The target was an ArnR1-like winged helix-turn-helix domain-containing protein, possibly a single domain of it. The site combined short strands and the loops beside them with the edges of neighboring helices, and a nanobody approached it mainly through CDR2 and CDR3.

Target sequence: MDWDKYGFVSASKYRKKVVLALQKKPKTPKEIEEEVGYHLSHVSNTLGELSDEGIVRCLTEKRSKGRVYGLTKLGEEIAQQLVK

Starting nanobody: QVQLVESGGGLVQPGGSLRLSCAASGSISSLQLLGWYRQAPGEQRESVASMLIGRPPDYADSVKGRFTISRDNAKNTVALQMNSLKPEDTAVYYCHAKDYRPPPPLEYWGQGTQVTVSS

The two are predicted to dock like this:
């Protein structure tokens, strides 16, 4: 477990909710927005932060619409710890 | 590690159908992306159909409505049903799988099966 990255996620209610939203399956930013209730631009910025830290990853290449994000193995470990 | 083996390619007349199958040696249930690519001579390899775990299939515009991807986790296979085939569909078709969870992502390719659509 990377406890620094866990702390990065757990220190923000936004990062926590986005990570937990992806725990069940990969989702688009729009689907995350609908689930967690944050503005789409905030969801997208949060996904960017999580991606930069290797916690999430965009799973779609060049698609005209709907980038799909999922948890990395690190992201799965963090999500599991968050629900303990 | 996963090994992918395609079958079902062949020669077919325009308007005909083929069903490609991809058998996996390891479990495909944990792989996040499964799909089919194709490559014609002198062309770049292109995505034809893909299926992300937990999501509906996606298709290249050139095959939408004619091709159908499916997975059978019990048989550990991925299939591509190809209907209304055109000469432009002539290519080597590759089974593809990817697991995005580890860094770097793990990517697997089959050896390919030739599909030829010609009168």
């Amino acid at each position: 477990m990377d406890w620094d990255k866990y702390g990065f996620v757990s220190a923000s209610k936004y990062r926590k909710k986005v990570v937990l939203a992806l725990q069940k399956k990969p989702k688009t930013p729009k689907e995350i927005e609908e689930e967690v209730g944050y503005h789409l631009s905030h969801v997208s910025n949060t996904l960017g932060e999580l991606s930069d830290e290797g916690i999430v990853r965009c799973l779609t290449e060049k698609r005209s619409k709907g980038r799909v994000y999922g948890l990395t193995k690190l992201g799965e470990e963090i999500a599991q710890q968050l629900v303990k | 590690q996963v090994q992918l083996v395609e079958s079902g390619g062949g020669l077919v007349q325009p308007g005909g159908s083929l069903r490609l199958s991809c058998a996996a040696s390891g479990s495909i249930s944990s792989l996040q992306l499964l799909g089919w690519y194709r490559q014609a001579p002198g062309e770049q390899r292109e995505s034809v159909a893909s299926m992300l775990i937990g999501r509906p299939p996606d298709y290249a515009d050139s095959v939408k409505g004619r091709f159908t991807i499916s997975r059978d986790n019990a048989k550990n296979t991925v299939a591509l049903q190809m209907n209304s085939l055109k000469p432009e569909d002539t290519a080597v078709y590759y089974c593809h799988a990817k697991d995005y969870r580890p860094p770097p992502p793990l990517e697997y390719w089959g050896q390919g099966t030739q599909v030829t659509v010609s009168s």

Every structure and every effect on binding described here came from computation, not from experiment. Numbering is sequential along each chain, with no antibody scheme applied.

In the starting model, the binder's CDR2 lay against the target's Pro26, Leu59 and Val68 and reached Glu31 and Arg63. CDR3 ran past the target's Arg57 and Leu59 to Thr72, Lys73 and Glu76. Each variant was built on the baseline, the best design up to that point, and compared with it.

With I53W/P102Q, the target was predicted to be held far more weakly. The binder's Ile53 had rested on the target's Pro26, and the backbone of its Pro102 had hydrogen-bonded to the target's Arg57. The variant found no reliable pose. Tryptophan may have been too bulky, or losing proline may have loosened CDR3.

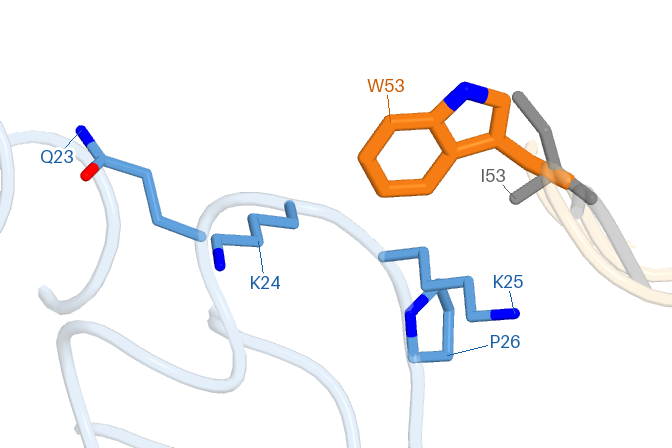
I53W beside the target's Lys25 and Pro26, with the old side chain gray, the new one orange and target residues blue. Only one of the repeated predictions is pictured each time, with dashes for its possible hydrogen bonds; some don't hold up in repeat predictions, and the text doesn't count them.

For Y100M/R101K, the computed effect on binding was strongly unfavorable. The binder's Tyr100 had packed and hydrogen-bonded against the target's Arg57 and Leu59, while its Arg101 lay along Thr72 and Lys73 and formed a salt bridge with Glu76. No dependable complex emerged, so a flexible hydrophobe and a retained positive charge were apparently not enough.

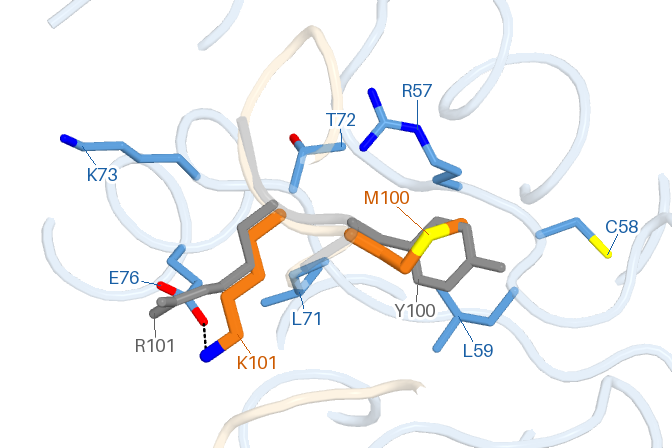
Y100M/R101K near the target's Arg57, Leu59, Lys73 and Glu76.

Y100N/P102G gave a large predicted loss relative to the baseline. Both original residues had bonded to the target's Arg57 through their backbones. Asparagine and glycine could in principle do the same, yet the placement became uncertain, suggesting that the tyrosine ring or the proline's stiffness had positioned that backbone.

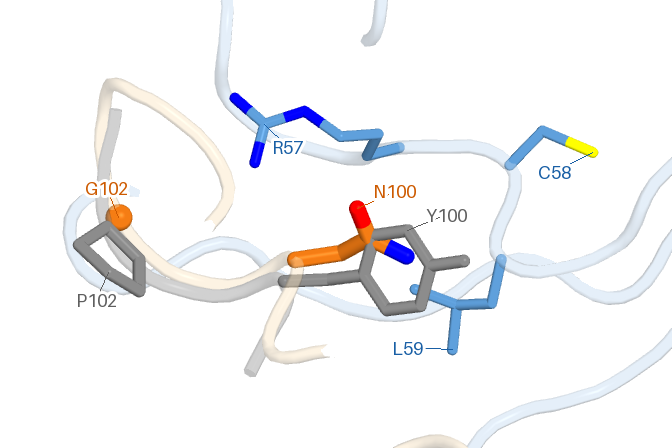
Y100N/P102G with the target's Arg57, Cys58 and Leu59.

The G54D/D58S variant, modelled with the target, appeared a much weaker binder. In CDR2, Gly54 had grazed the target's Lys25 and Asp58 had leaned on its Arg63. An acid near lysine might seem attractive, but no trustworthy pose resulted. The loop may have needed glycine's backbone freedom, or Asp58 itself.

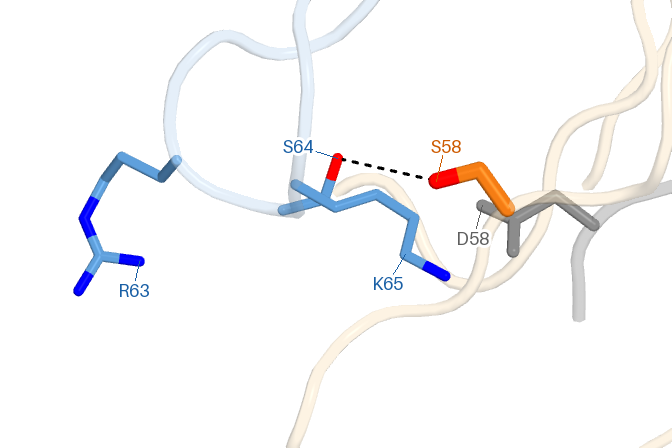
D58S near the target's Arg63, Ser64 and Lys65.

Adopting R55Y/Y100L was expected to weaken the hold greatly. The binder's Arg55 had packed against the target's Pro26 and Val68, hydrogen-bonded to the Pro26 backbone and paired with Glu31, despite the like charge of Lys25 nearby. Tyrosine could not supply that salt bridge, leucine removed the ring at 100, and the model settled on no clear arrangement.

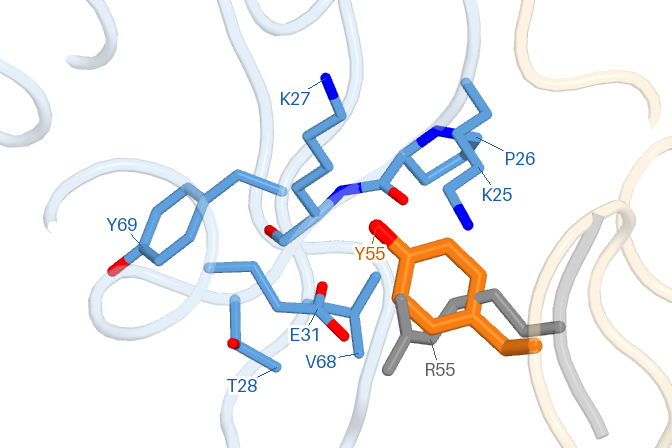
R55Y laid onto the baseline pose, near the target's Pro26, Glu31 and Val68.

The predicted effect of R55Y/Y100I was severely unfavorable. Isoleucine offered a differently branched hydrophobe where the binder's Tyr100 had met the target's Arg57 and Leu59, but docking remained unresolved. Since this variant and the previous one shared R55Y, they could not show whether position 100 tolerated an aliphatic residue.

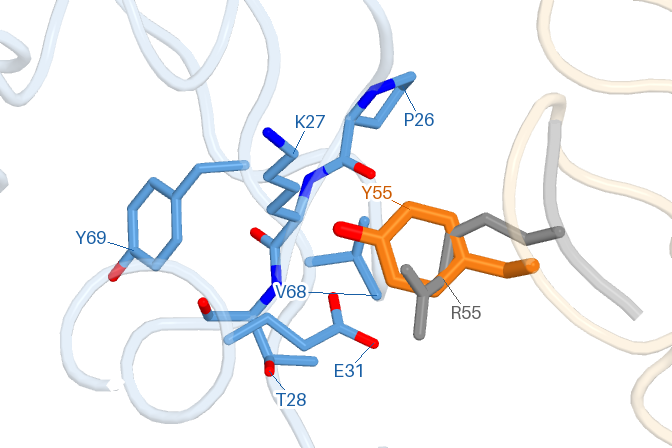
R55Y overlaid on the baseline pose, with the target's Pro26, Thr28, Glu31 and Val68.

For R101L/P105W, computed binding fell far below the baseline. Leucine gave up the charge that had paired with the target's Glu76, and tryptophan put a large ring where the binder's Pro105 had fitted against Arg57. With no credible pose, lost attraction and crowding both remained possible causes.

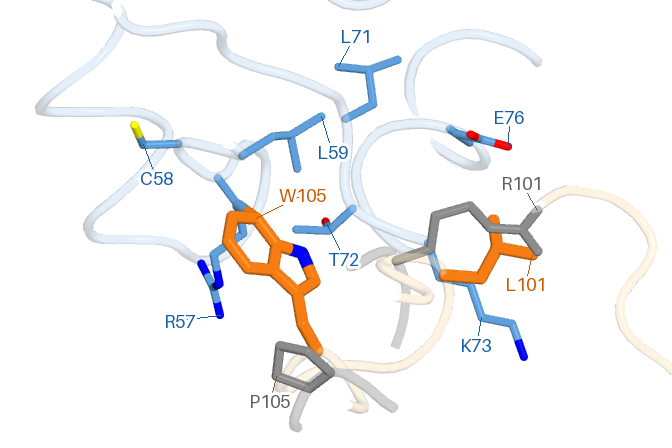
R101L/P105W near the target's Arg57, Lys73 and Glu76.

The modelled Y100F/P103L variant seemed a weaker binder, though it kept its pose. The binder's Phe100 preserved the packing on the target's Arg57 and Leu59 and the backbone bond to Arg57, but without a hydroxyl it lost the bond to the Leu59 backbone. Leu103 only brushed Arg57, as proline had, along with the target's Gly54. The missing bond or the altered loop could account for the decline.

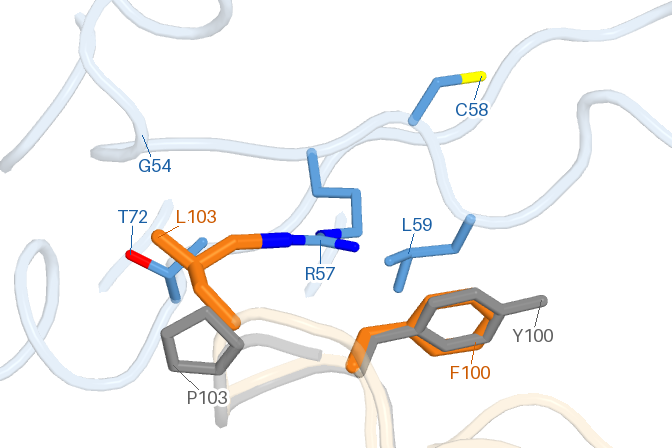
Y100F/P103L with the target's Gly54, Arg57 and Leu59.

With S50G/G54N, a much looser hold was predicted. The binder's Ser50 had hydrogen-bonded to the target's Arg63, which a glycine side chain cannot do, and its Gly54 had only skimmed Lys25. The complex could not be placed reliably. This second replacement of Gly54 again hinted at a role in loop shape, without isolating it.

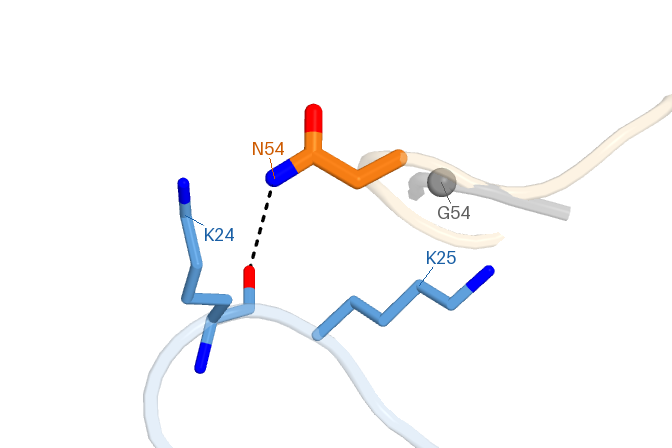
G54N beside the target's Lys24 and Lys25.

Q32N/P103T had a favorable computed effect and became the baseline. The binder's Thr103 hydrogen-bonded to the target's Arg57, which proline had hardly reached, while Asn32 gave up a faint contact with Leu59. The hydroxyl, a suitable partner for arginine, was the likelier contributor.

The surrounding contacts also adjusted. The binder's Leu52 took over from Ile53 against the target's Pro26, and its Asp58 bonded to Ser64. Tyr100 gained packing on the target's Gly70 but lost its packing on Arg57 and its bond to the Leu59 backbone, so that bond was apparently dispensable here.

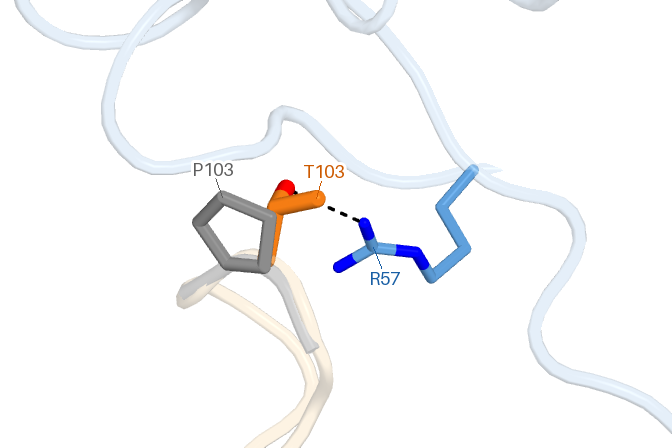
P103T beside the target's Arg57.

L31F/L33Q yielded a predicted gain over the baseline and was carried forward. In CDR1, Leu33 had scarcely met the target's Leu59, whereas Gln33 hydrogen-bonded to its backbone. Position 31 made no lasting contact as either residue, so the glutamine amide was the more plausible cause. The gain came even though the binder's Ser47 and Asp58 lost their polar contacts around the target's Arg63 and Ser64.

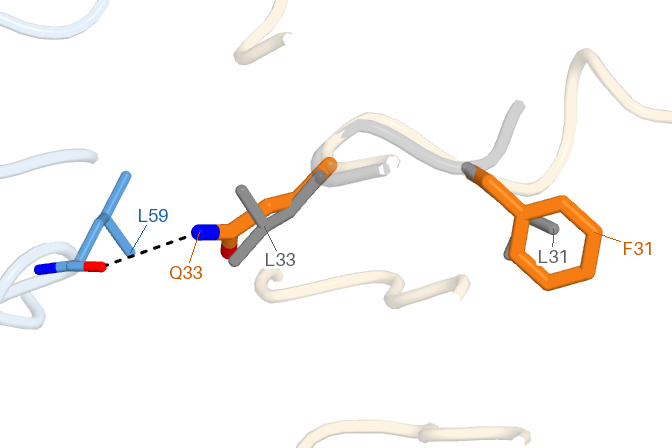
L31F/L33Q with the target's Leu59.

In the model, Q33L/T103I looked a far weaker binder. The restored Leu33 lost the bond to the target's Leu59 backbone, and Ile103 traded the bond to Arg57 for packing on the target's Gly54. The binder's Tyr37 picked up contact with Glu61. The added packing apparently could not make up for the two hydrogen bonds, although their separate worth remained unknown.

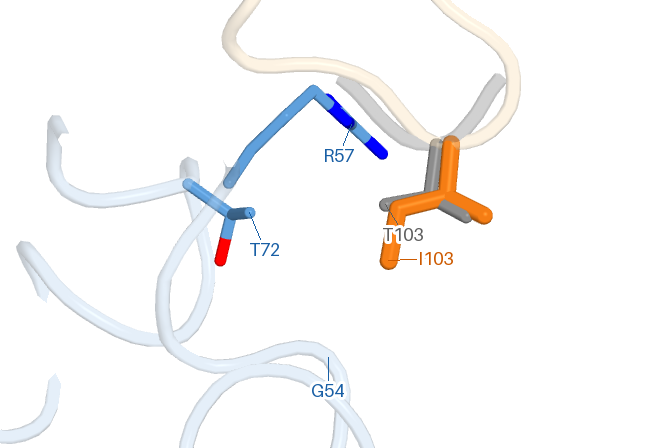
T103I near the target's Gly54, Arg57 and Thr72.

Under L52V/D58Y, the target was expected to be held much less tightly. The binder's Leu52 had bridged the target's Pro26, Leu59 and Val68, and the shorter valine may have failed to span that hydrophobic patch. Asp58 no longer had a stable partner, but tyrosine added considerable bulk there. No convincing pose remained to distinguish these explanations.

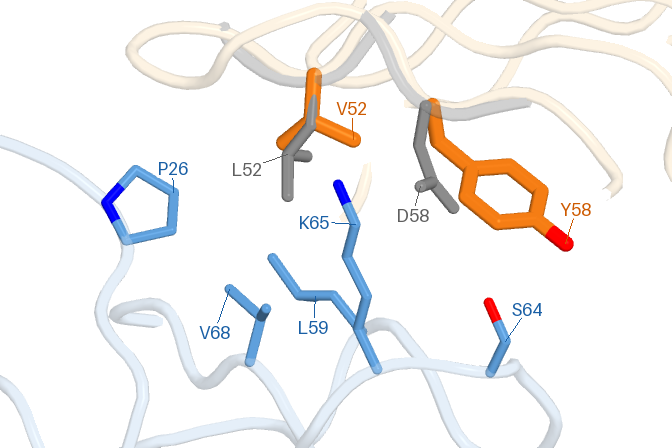
L52V/D58Y laid onto the baseline pose, near the target's Pro26, Leu59, Lys65 and Val68.

R55D/Y100Q was computed to be highly unfavorable and left the pose undetermined. Aspartate reversed the charge that had paired with the target's Glu31, inviting repulsion. Glutamine removed the binder's ring from the target's Leu59 and Gly70, where a flat side chain had presumably fitted well.

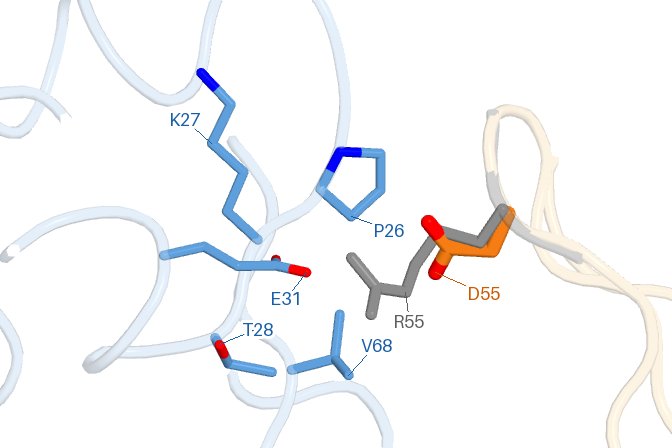
R55D overlaid on the baseline pose, near the target's Pro26, Glu31 and Val68.

For R55N/R101Q, the prediction was a steep loss against the baseline, and the nanobody shifted position. Its Asn55 left the target's Pro26 and Glu31 for Glu76 and the Leu71 backbone. Gln101 moved from Lys73 and Glu76 to Thr60, Lys62 and Arg63, while Tyr100 landed on Pro26. The two arginines, each facing a glutamate, had probably helped to set the orientation.

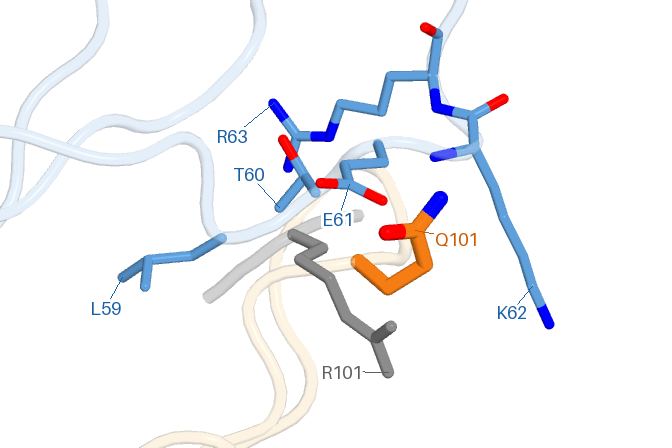
R101Q near the target's Thr60, Lys62 and Arg63, with the old binder laid onto the new pose.

The R55E/D58N variant was modelled as a far poorer binder, with no well-defined complex. Glutamate was longer than aspartate but still set a negative charge opposite the target's Glu31. The binder's Asp58 had lacked any persistent contact, making position 55 the likelier cause.

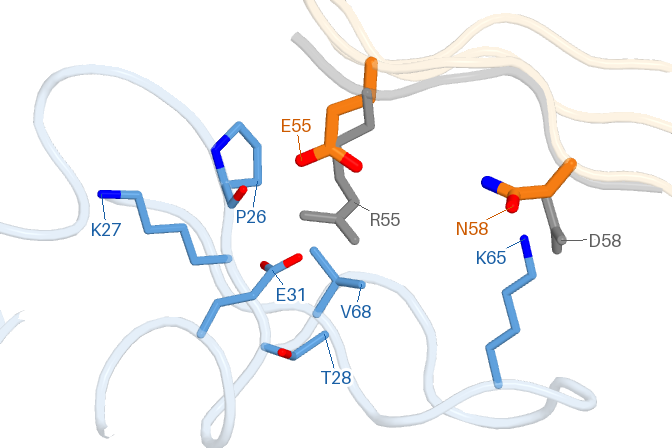
R55E/D58N laid onto the baseline pose, with the target's Pro26, Glu31, Lys65 and Val68.

With L52I/P105S, the predicted hold was about the same, and the baseline was retained. The binder's Ile52 covered the target's Pro26, Leu59 and Val68 just as leucine had. Ser105 exchanged proline's packing on Arg57 for a hydrogen bond. Both replacements seemed tolerated, though small opposing effects could have cancelled.

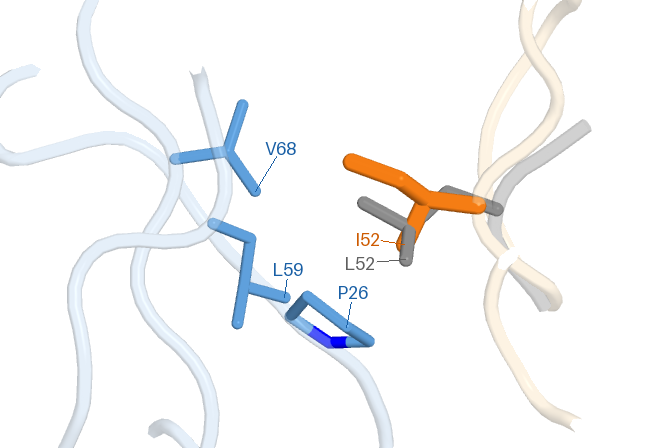
L52I against the target's Pro26, Leu59 and Val68.

The best design overall carried L31F/Q32N/L33Q/P103T. It was predicted to bind far better than the starting nanobody, and its interface was modelled with confidence.

Final nanobody: QVQLVESGGGLVQPGGSLRLSCAASGSISSFNQLGWYRQAPGEQRESVASMLIGRPPDYADSVKGRFTISRDNAKNTVALQMNSLKPEDTAVYYCHAKDYRPTPPLEYWGQGTQVTVSS

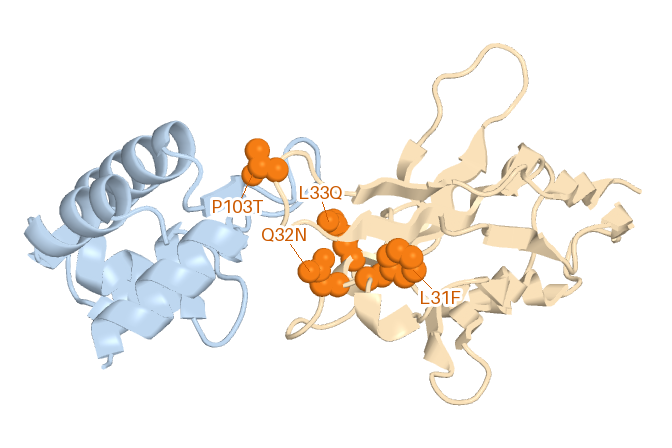
The whole final complex, with the target pale blue, the binder pale orange and side chains that differ from the start as orange spheres.

The predictions favored a hydrophobic center with arginines at its flanks, although paired replacements left each individual role an inference. Binder position 52 suited leucine or isoleucine over the target's Pro26, Leu59 and Val68, and position 100 suited an aromatic ring, preferably tyrosine, against Leu59 and Gly70. Arg55 supplied reach and charge toward the target's Glu31, while Arg101 lay along Lys73 and Glu76.

Hydrogen bonds completed the preferred interface: binder Gln33 to the target's Leu59 backbone, and Thr103 and the backbones of Tyr100 and Pro102 to Arg57. Position 105 accepted proline or serine, and contacts around the target's Arg63 appeared expendable.

The models argued against replacing either arginine, particularly with an acid at 55, and against losing the ring at 100 or putting an aliphatic side chain at 103. Variants that altered the binder's Gly54, Asp58 or Pro102, shortened position 52, or placed tryptophan at 53 or 105 also fared poorly in prediction, though the accompanying replacement may have been responsible.